Engineer: The target is the bacterial ribonuclease VapC, with this sequence: MSAPAGPLDALGRVVVDASVAIKWFVPEIHAAAARRLLREGLTLLAPDLIWAEVANALWRKWREQELPAEAVEGILDDFRRYPLHITSGESLYDVAWPVAQGSGRTFYDSLYLALAMSNGCPMVTADLRFYNAIKDTPWGRYCLWVEDVP

The starting design is an 89-residue minibinder: MPRIMYYYVKPPVLDSDGDPVRVQGYLRIEEDDDDRITSATVIVTDENGNRVASASLDETLDPDEVYTFTVDVTADDDGTITADLTVTQ

Predicted starting complex, target first:
């Protein structure tokens, strides 16, 4: 499977999902790779859904006793200071619906792909199940595995 | 842009009777784009979520070094919780 068109540094834009954003703040596998996206010259895009998805992932970590409540609060405060360029999910529906229909991914997952396609740039994910589901489809050209980001 | 990492801390703490004190916390480390550590703060909370101790690093740490952060949490005879944060190479 060929990589997405053009080198990443020449594009200057990537879409990030919640699996990547969580790894900016917690020392999980792939955290170092995810943190390389926090560099000058790279514009970080996301659909507005990302706020809810990150909050829910942190809520689960608290429920499972992997983080104290105060750390969740701190992470959410820190995360909103990050310079994400947020796009309304509503503006993406016309692209996301055919993606969800054709790819078999949820509408939520398809919003990330839709944003990447609309901008002509890749999305980066640390969700291996998602990545494996799309890498060999026509949509795979828009998705980079987090460890494959140069 | 700042890079911020949270480490969960579950220190073993005993009171003056030798009974476990139920506390937890986190260490928040902030780095700049050059990998300098610009802020390191530990917050300790009790089982109800109340902050019972904190400590901060008062220096900027240069990049290209490996640092070990040690969080020490103790309880005194009246139940006051104290946190100490030290860094070594």
């Amino acid at each position: 499977m060929s990589a997405p068109a053009g080198p990443l540094d020449a594009l200057g834009r990537v879409v990030v999902d919640a699996s990547v954003a969580i790894k900016w703040f917690v020392p999980e596998i792939h955290a170092a790779a995810a943190r390389r996206l926090l560099r000058e010259g790279l514009t970080l895009l996301a659909p507005d859904l990302i706020w809810a998805e990150v909050a829910n992932a942190l809520w689960r970590k608290w429920r499972e006793q992997e983080l104290p409540a105060e750390a969740v609060e701190g992470i959410l405060d820190d995360f909103r200071r990050y310079p994400l360029h947020i796009t309304s999910g509503e503006s993406l529906y016309d692209v996301a619906w055919p993606v969800a229909q054709g790819s078999g991914r949820t509408f939520y997952d398809s919003l990330y792909l839709a944003l990447a396609m609309s901008n002509g740039c890749p999305m980066v994910t640390a969700d291996l199940r998602f990545y494996n589901a799309i890498k060999d489809t026509p949509w795979g050209r828009y998705c980079l595995w987090v460890e494959d980001v140069p | 842009m700042p890079r911020i990492m949270y480490y969960y801390v579950k220190p073993p703490v005993l009171d003056s009777d030798g009974d476990p004190v139920r506390v937890q916390g986190y260490l928040r480390i902030e780095e700049d784009d050059d990998d300098r550590i610009t802020s390191a703060t530990v917050i300790v909370t009790d089982e109800n979520g109340n902050r019972v101790a904190s400590a901060s690093l008062d220096e900027t740490l240069d990049p290209d070094e490996v640092y070990t952060f040690t969080v020490d949490v103790t309880a005194d005879d009246d139940g006051t919780i104290t946190a100490d944060l030290t860094v070594t190479q």

How does it sit on the target?

Analyst: Every structure and binding effect here is inferred by computation, not observed. The binder's first strand lies along the target, with I4 and M5 against target F25 and Y8 against target E66, L67 and P68. Binder Y6 pairs its backbone with that of target F25 and hydrogen-bonds to target G74 and D78. On the binder's second strand, Y26 covers target P68, E70 and A71, while R28 and E31 form salt bridges with target D78 and R35, respectively.

Engineer: Is a binder with I to S at position 4, Y to I at 26 and R to Y at 28 an improvement?

Analyst: No, it's predicted to be a large step backward, with no reliable pose. Serine offers less surface than isoleucine to target F25, position 26 loses its ring, and tyrosine cannot keep the salt bridge to target D78. Any of these could contribute.

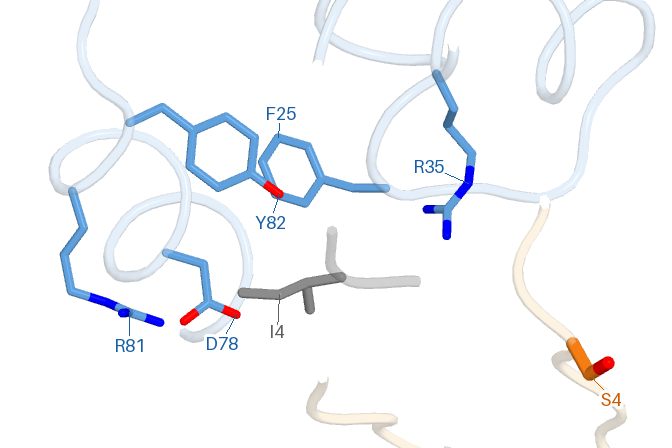
I to S at position 4, overlaid on the earlier pose near target F25 and D78, with the old side chain gray, the new orange and target residues blue. Throughout, dashed lines are the polar contacts of just the one model drawn; the text follows the consensus of the predictions, so the two can differ.

Engineer: How would binding shift with Y to N at position 8 and D to P at 62?

Analyst: It's predicted to weaken sharply, and the binder's placement becomes uncertain. Asparagine probably cannot cover target E66, L67 and P68 as the ring does. Binder D62 has no stable target contact, though proline could disturb its loop.

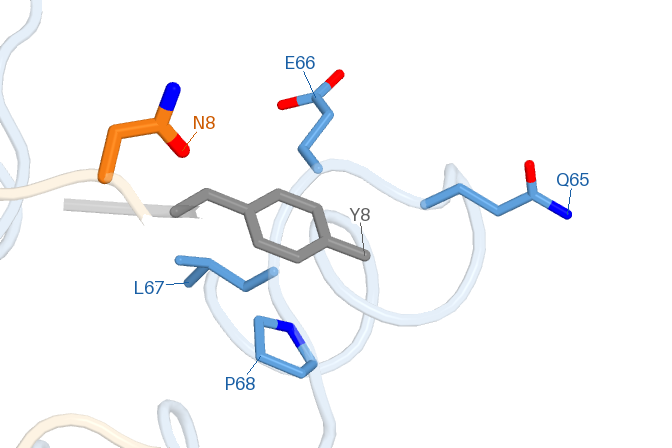
Y to N at position 8, overlaid near target E66, L67 and P68.

Engineer: What's the verdict on R to W at position 3, M to W at 5, Y to F at 8 and Y to N at 26?

Analyst: Unfavorable, with far weaker predicted binding and no dependable pose. Tryptophan may be too bulky where the flexible methionine meets target F25, V26, P27 and R35, but all four mutations alter contacting residues.

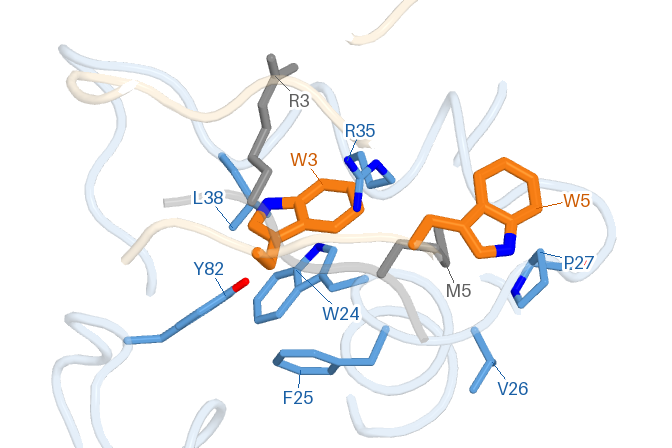
M to W at position 5 and R to W at 3, overlaid near target F25, R35 and L38.

Engineer: Is the candidate with Y to W at position 6, Y to I at 7, Y to I at 26 and D to Y at 33 an improvement?

Analyst: No, the prediction is much worse, with no settled arrangement. Tryptophan is unlikely to reproduce tyrosine's hydrogen bonds to target G74 and D78, and the rings against target P27 and P68 disappear too.

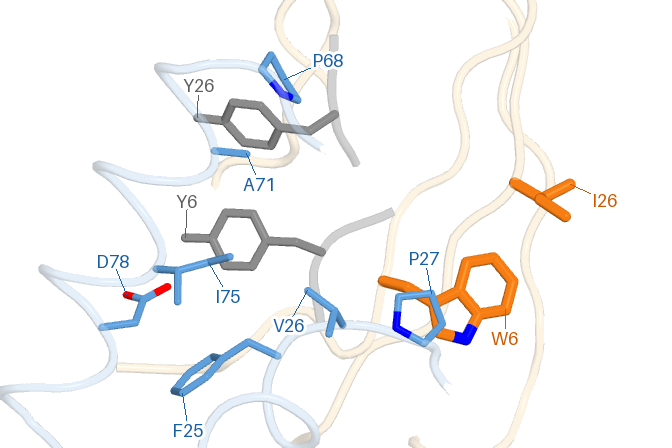
Y to W at position 6 and Y to I at 26, overlaid near target F25, P68 and D78.

Engineer: How would binding shift with M to I at position 1, Y to R at 8 and Q to N at 24?

Analyst: It's expected to weaken greatly, and no convincing complex emerges. Binder Y8 and Q24 both touch target P68, which a charged arginine and a shorter amide may cover poorly. Branched isoleucine might also fit target L38 and P83 less well than methionine.

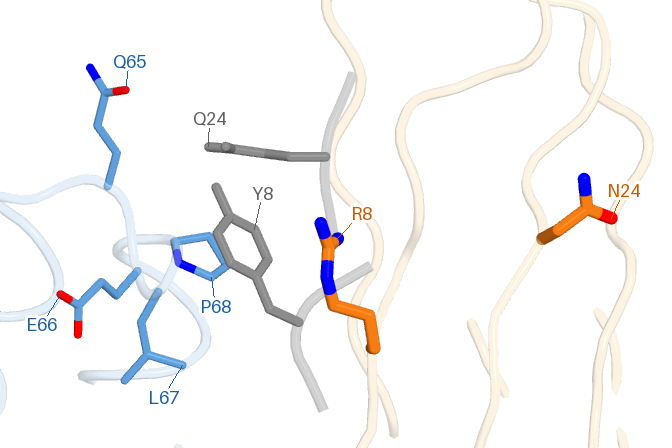
Y to R at position 8 and Q to N at 24, overlaid near target E66 and P68.

Engineer: What's the verdict on I to P at position 4 and Y to F at 26?

Analyst: Favorable: predicted binding improves, making this the current lead. Proline keeps the packing against target F25 and D78, and phenylalanine covers target P68, E70 and A71 without a hydroxyl. Backbone hydrogen bonds to target Y82 disappear, while binder R3 gains one to target R35. Proline may steady the strand, but neither mutation is tested alone.

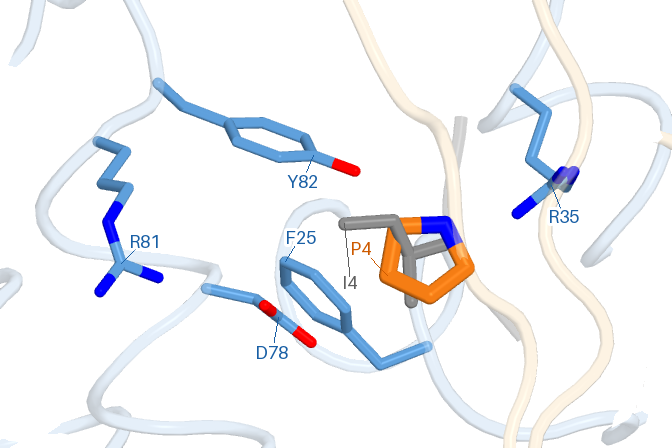
I to P at position 4, near target F25, R35 and D78.

Engineer: Does Y to P at position 7 with Y to L at 8 improve on the current lead?

Analyst: No, it's a major predicted setback, leaving the pose unresolved. The tyrosines lie against target P27 and target Q65, E66 and P68, respectively. Both rings go, and proline may distort the strand beside binder Y6.

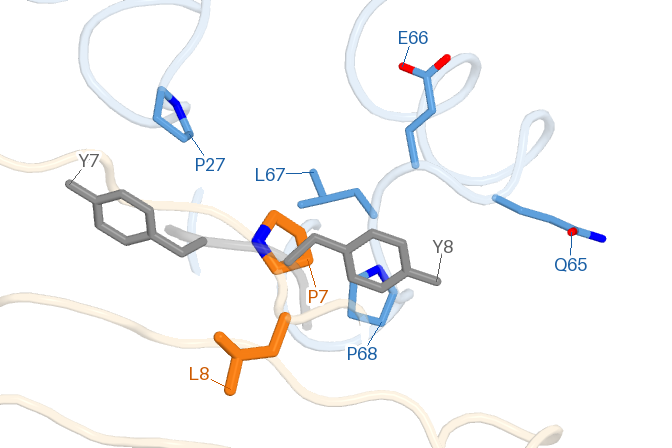
Y to L at position 8 and Y to P at 7, overlaid near target P27 and P68.

Engineer: How would binding shift with R to H at position 3, Y to D at 8, F to I at 26 and E to P at 31?

Analyst: Computed binding falls steeply, with no trustworthy placement. Aspartate may repel target E66, while proline removes the salt bridge to target R35 and could disrupt the second strand. The four effects can't be separated.

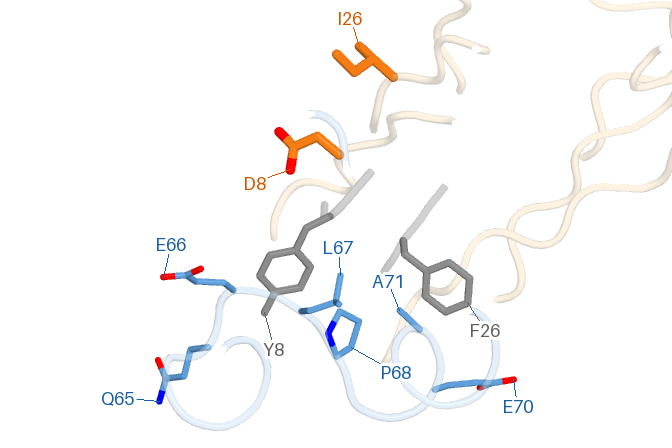
Y to D at position 8 and F to I at 26, overlaid near target E66, P68 and A71.

Engineer: What's the verdict on M to R at position 5, K to E at 10 and Q to R at 89?

Analyst: Strongly unfavorable in the prediction, with no clear pose. Of these binder residues, only M5 consistently touches the target. That makes it the likeliest cause, as arginine would bring charge to the nonpolar target F25, V26 and P27, beside the already positive target R35.

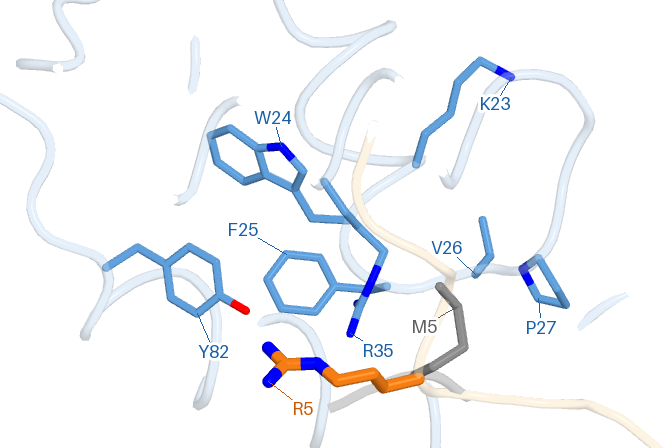
M to R at position 5, overlaid near target F25, V26, P27 and R35.

Engineer: Is the candidate with M to F at position 1, Y to H at 8 and D to G at 35 an improvement?

Analyst: Yes, a predicted improvement, and it becomes the current lead. Binder F1 reaches target L38 as well as Y82 and P83. Binder H8 lies against target E66, L67 and P68 and adds a hydrogen bond to the E66 backbone. Either gain might outweigh binder P4 losing its hydrogen bond to target R35. The glycine makes no lasting contact.

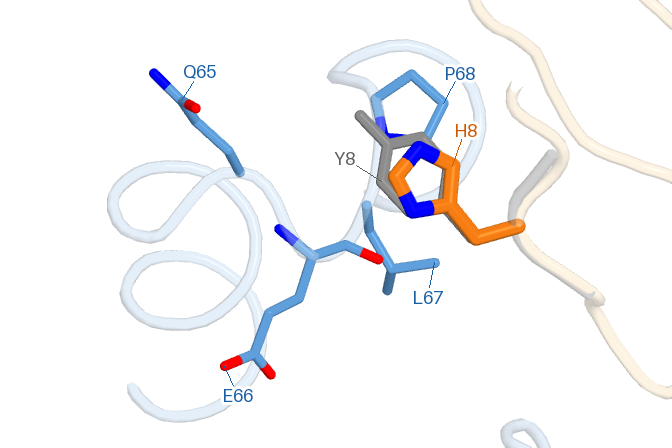
Y to H at position 8, near target E66, L67 and P68.

Engineer: How would binding shift with P to Y at position 4 and M to F at 5?

Analyst: It's predicted to become far weaker, with a doubtful pose. Both existing residues rest against target F25, so two larger aromatic side chains may crowd that area.

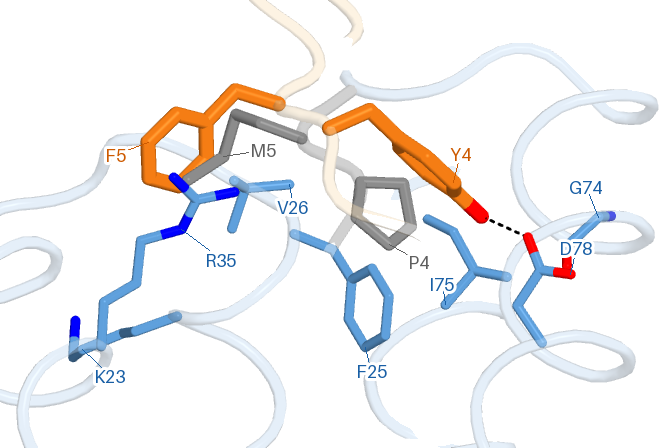
M to F at position 5 and P to Y at 4, near target F25, R35 and D78.

Engineer: What's the verdict on F to M at position 1, P to I at 4 and F to Y at 26?

Analyst: Unfavorable, with weaker modelled binding. The restored starting residues pack against the same target residues as the lead's. Backbone hydrogen bonds to target Y82 return, and binder R3 loses its bond to target R35. Reversing that earlier exchange may matter, though no mutation is isolated.

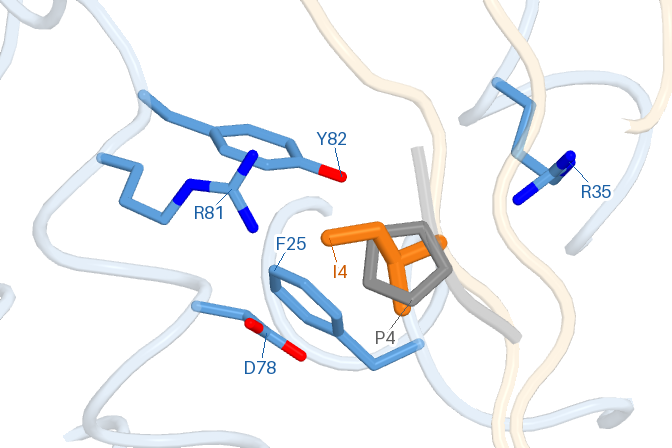
P to I at position 4, near target F25, R35 and Y82.

Engineer: Is the candidate with R to H at position 3, P to A at 4, M to G at 5 and Y to L at 7 an improvement?

Analyst: No, it's computed to be far worse and can't be placed reliably. Smaller side chains probably strip away packing against target F25, P27 and L38, and glycine may loosen the strand.

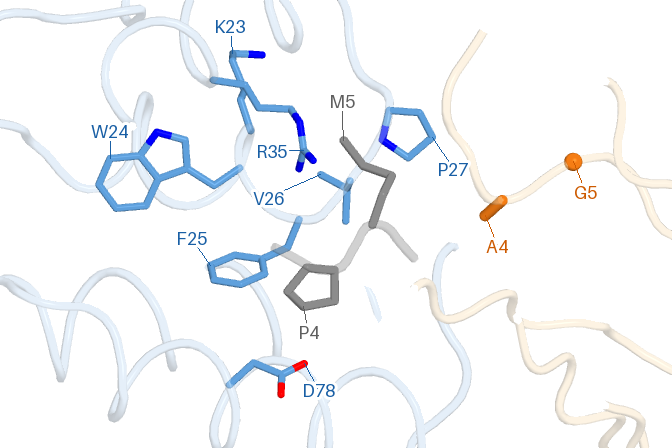
M to G at position 5 and P to A at 4, overlaid near target F25 and P27.

Engineer: How would binding shift with P to K at position 12, E to R at 31, I to V at 43 and D to T at 84?

Analyst: It's predicted to strengthen, so all four join the current lead. The contacts don't explain why. Binder R31 replaces a salt bridge with a like charge near target R35, valine only grazes target E70 where isoleucine packs against it, and positions 12 and 84 make no regular contact.

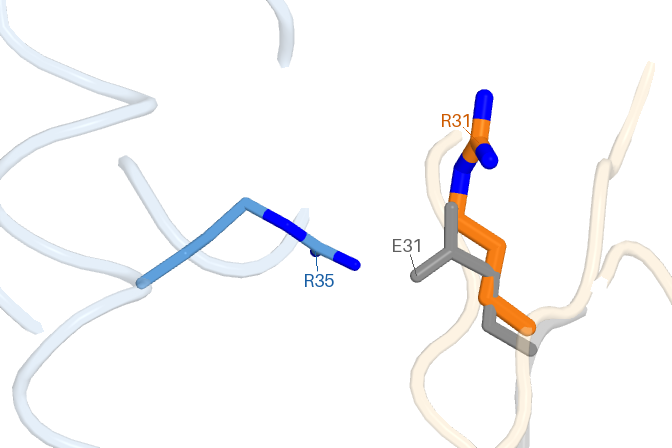
E to R at position 31, near target R35.

Engineer: What's the verdict on F to M at position 1, R to N at 28, D to P at 33 and R to E at 51?

Analyst: Unfavorable, with much weaker expected binding and no credible pose. Binder R28 and R51 form salt bridges with target D78 and E70. Removing both and adding an acid near target E70 plausibly hurts, although the other mutations may contribute.

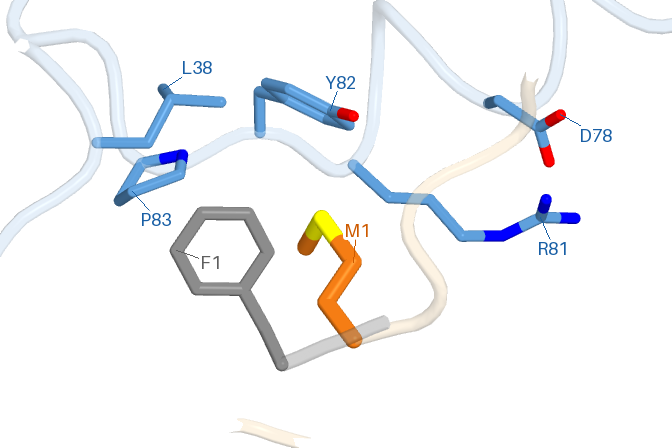
F to M at position 1, overlaid near target L38, Y82 and P83.

Engineer: Does F to L at position 26 with T to R at 45 improve on the current lead?

Analyst: No, it's a large predicted step backward. Leucine still touches target P68, E70 and A71, and arginine adds a salt bridge to target E70. However, binder F1, H8 and Q24 lose packing against target L38, E66 and P68, respectively, suggesting that the wider fit suffers.

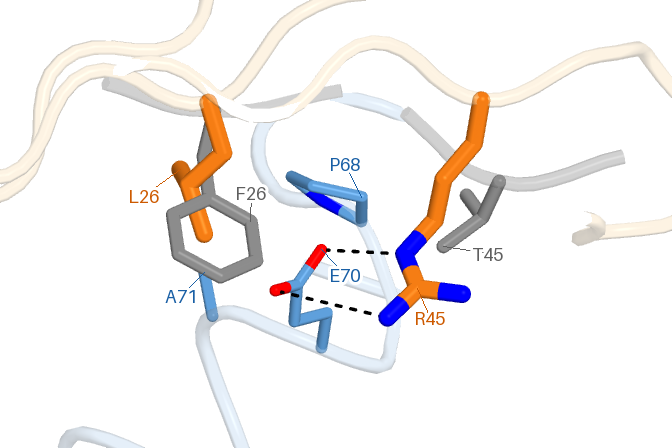
F to L at position 26 and T to R at 45, near target P68, E70 and A71.

Engineer: How would binding shift with F to A at position 1, R to W at 31, V to W at 43 and T to V at 45?

Analyst: It's predicted to drop sharply. Alanine gives up the contacts with target L38, Y82 and P83, and binder W31 only brushes target R35. New packing on target E70 from binder W43 and V45 apparently cannot compensate, nor can binder P4's regained hydrogen bond to target R35.

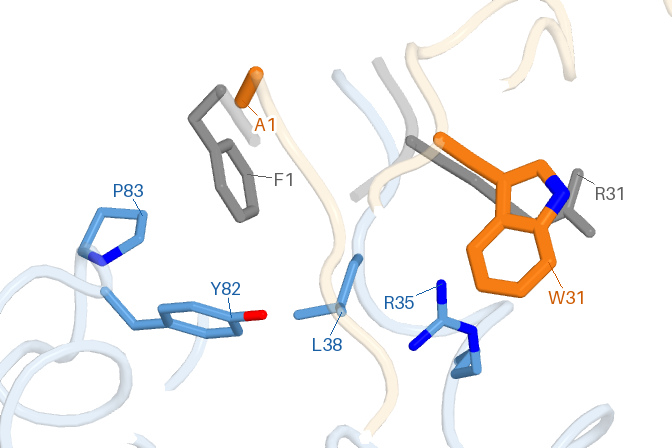
F to A at position 1 and R to W at 31, near target R35, L38 and P83.

Engineer: Which design is best overall?

Analyst: The current lead, with a confidently modelled interface and far better predicted binding than the start. It carries F1, P4, H8, K12, F26, R31, G35, V43 and T84: FPRPMYYHVKPKVLDSDGDPVRVQGFLRIERDDDGRITSATVVVTDENGNRVASASLDETLDPDEVYTFTVDVTADDDGTITATLTVTQ

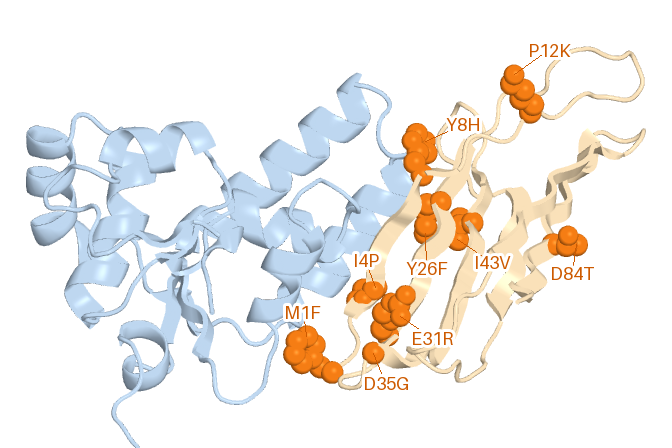
The final complex, with the target pale blue, the binder pale orange and side chains that differ from the start as orange spheres.

Engineer: What does this target want from a binder?

Analyst: The predictions favor a closely fitted first strand. In the binder, that means a large nonpolar residue at position 1 against target L38, Y82 and P83, then compact P4 and flexible M5 around target F25. Binder Y6 supplies backbone pairing and hydrogen bonds to target G74 and D78, Y7 covers target P27, and H8 offers a ring that hydrogen-bonds to target E66. Beyond that strand, they favor phenylalanine at 26 over target P68 and A71, with arginines at 28 and 51 facing target D78 and E70.

They argue against bulky or tiny replacements at positions 4 and 5, charged side chains such as arginine at 5 or 8, and losing the ring at 26. Because the mutations come in groups, each of these preferences remains an inference.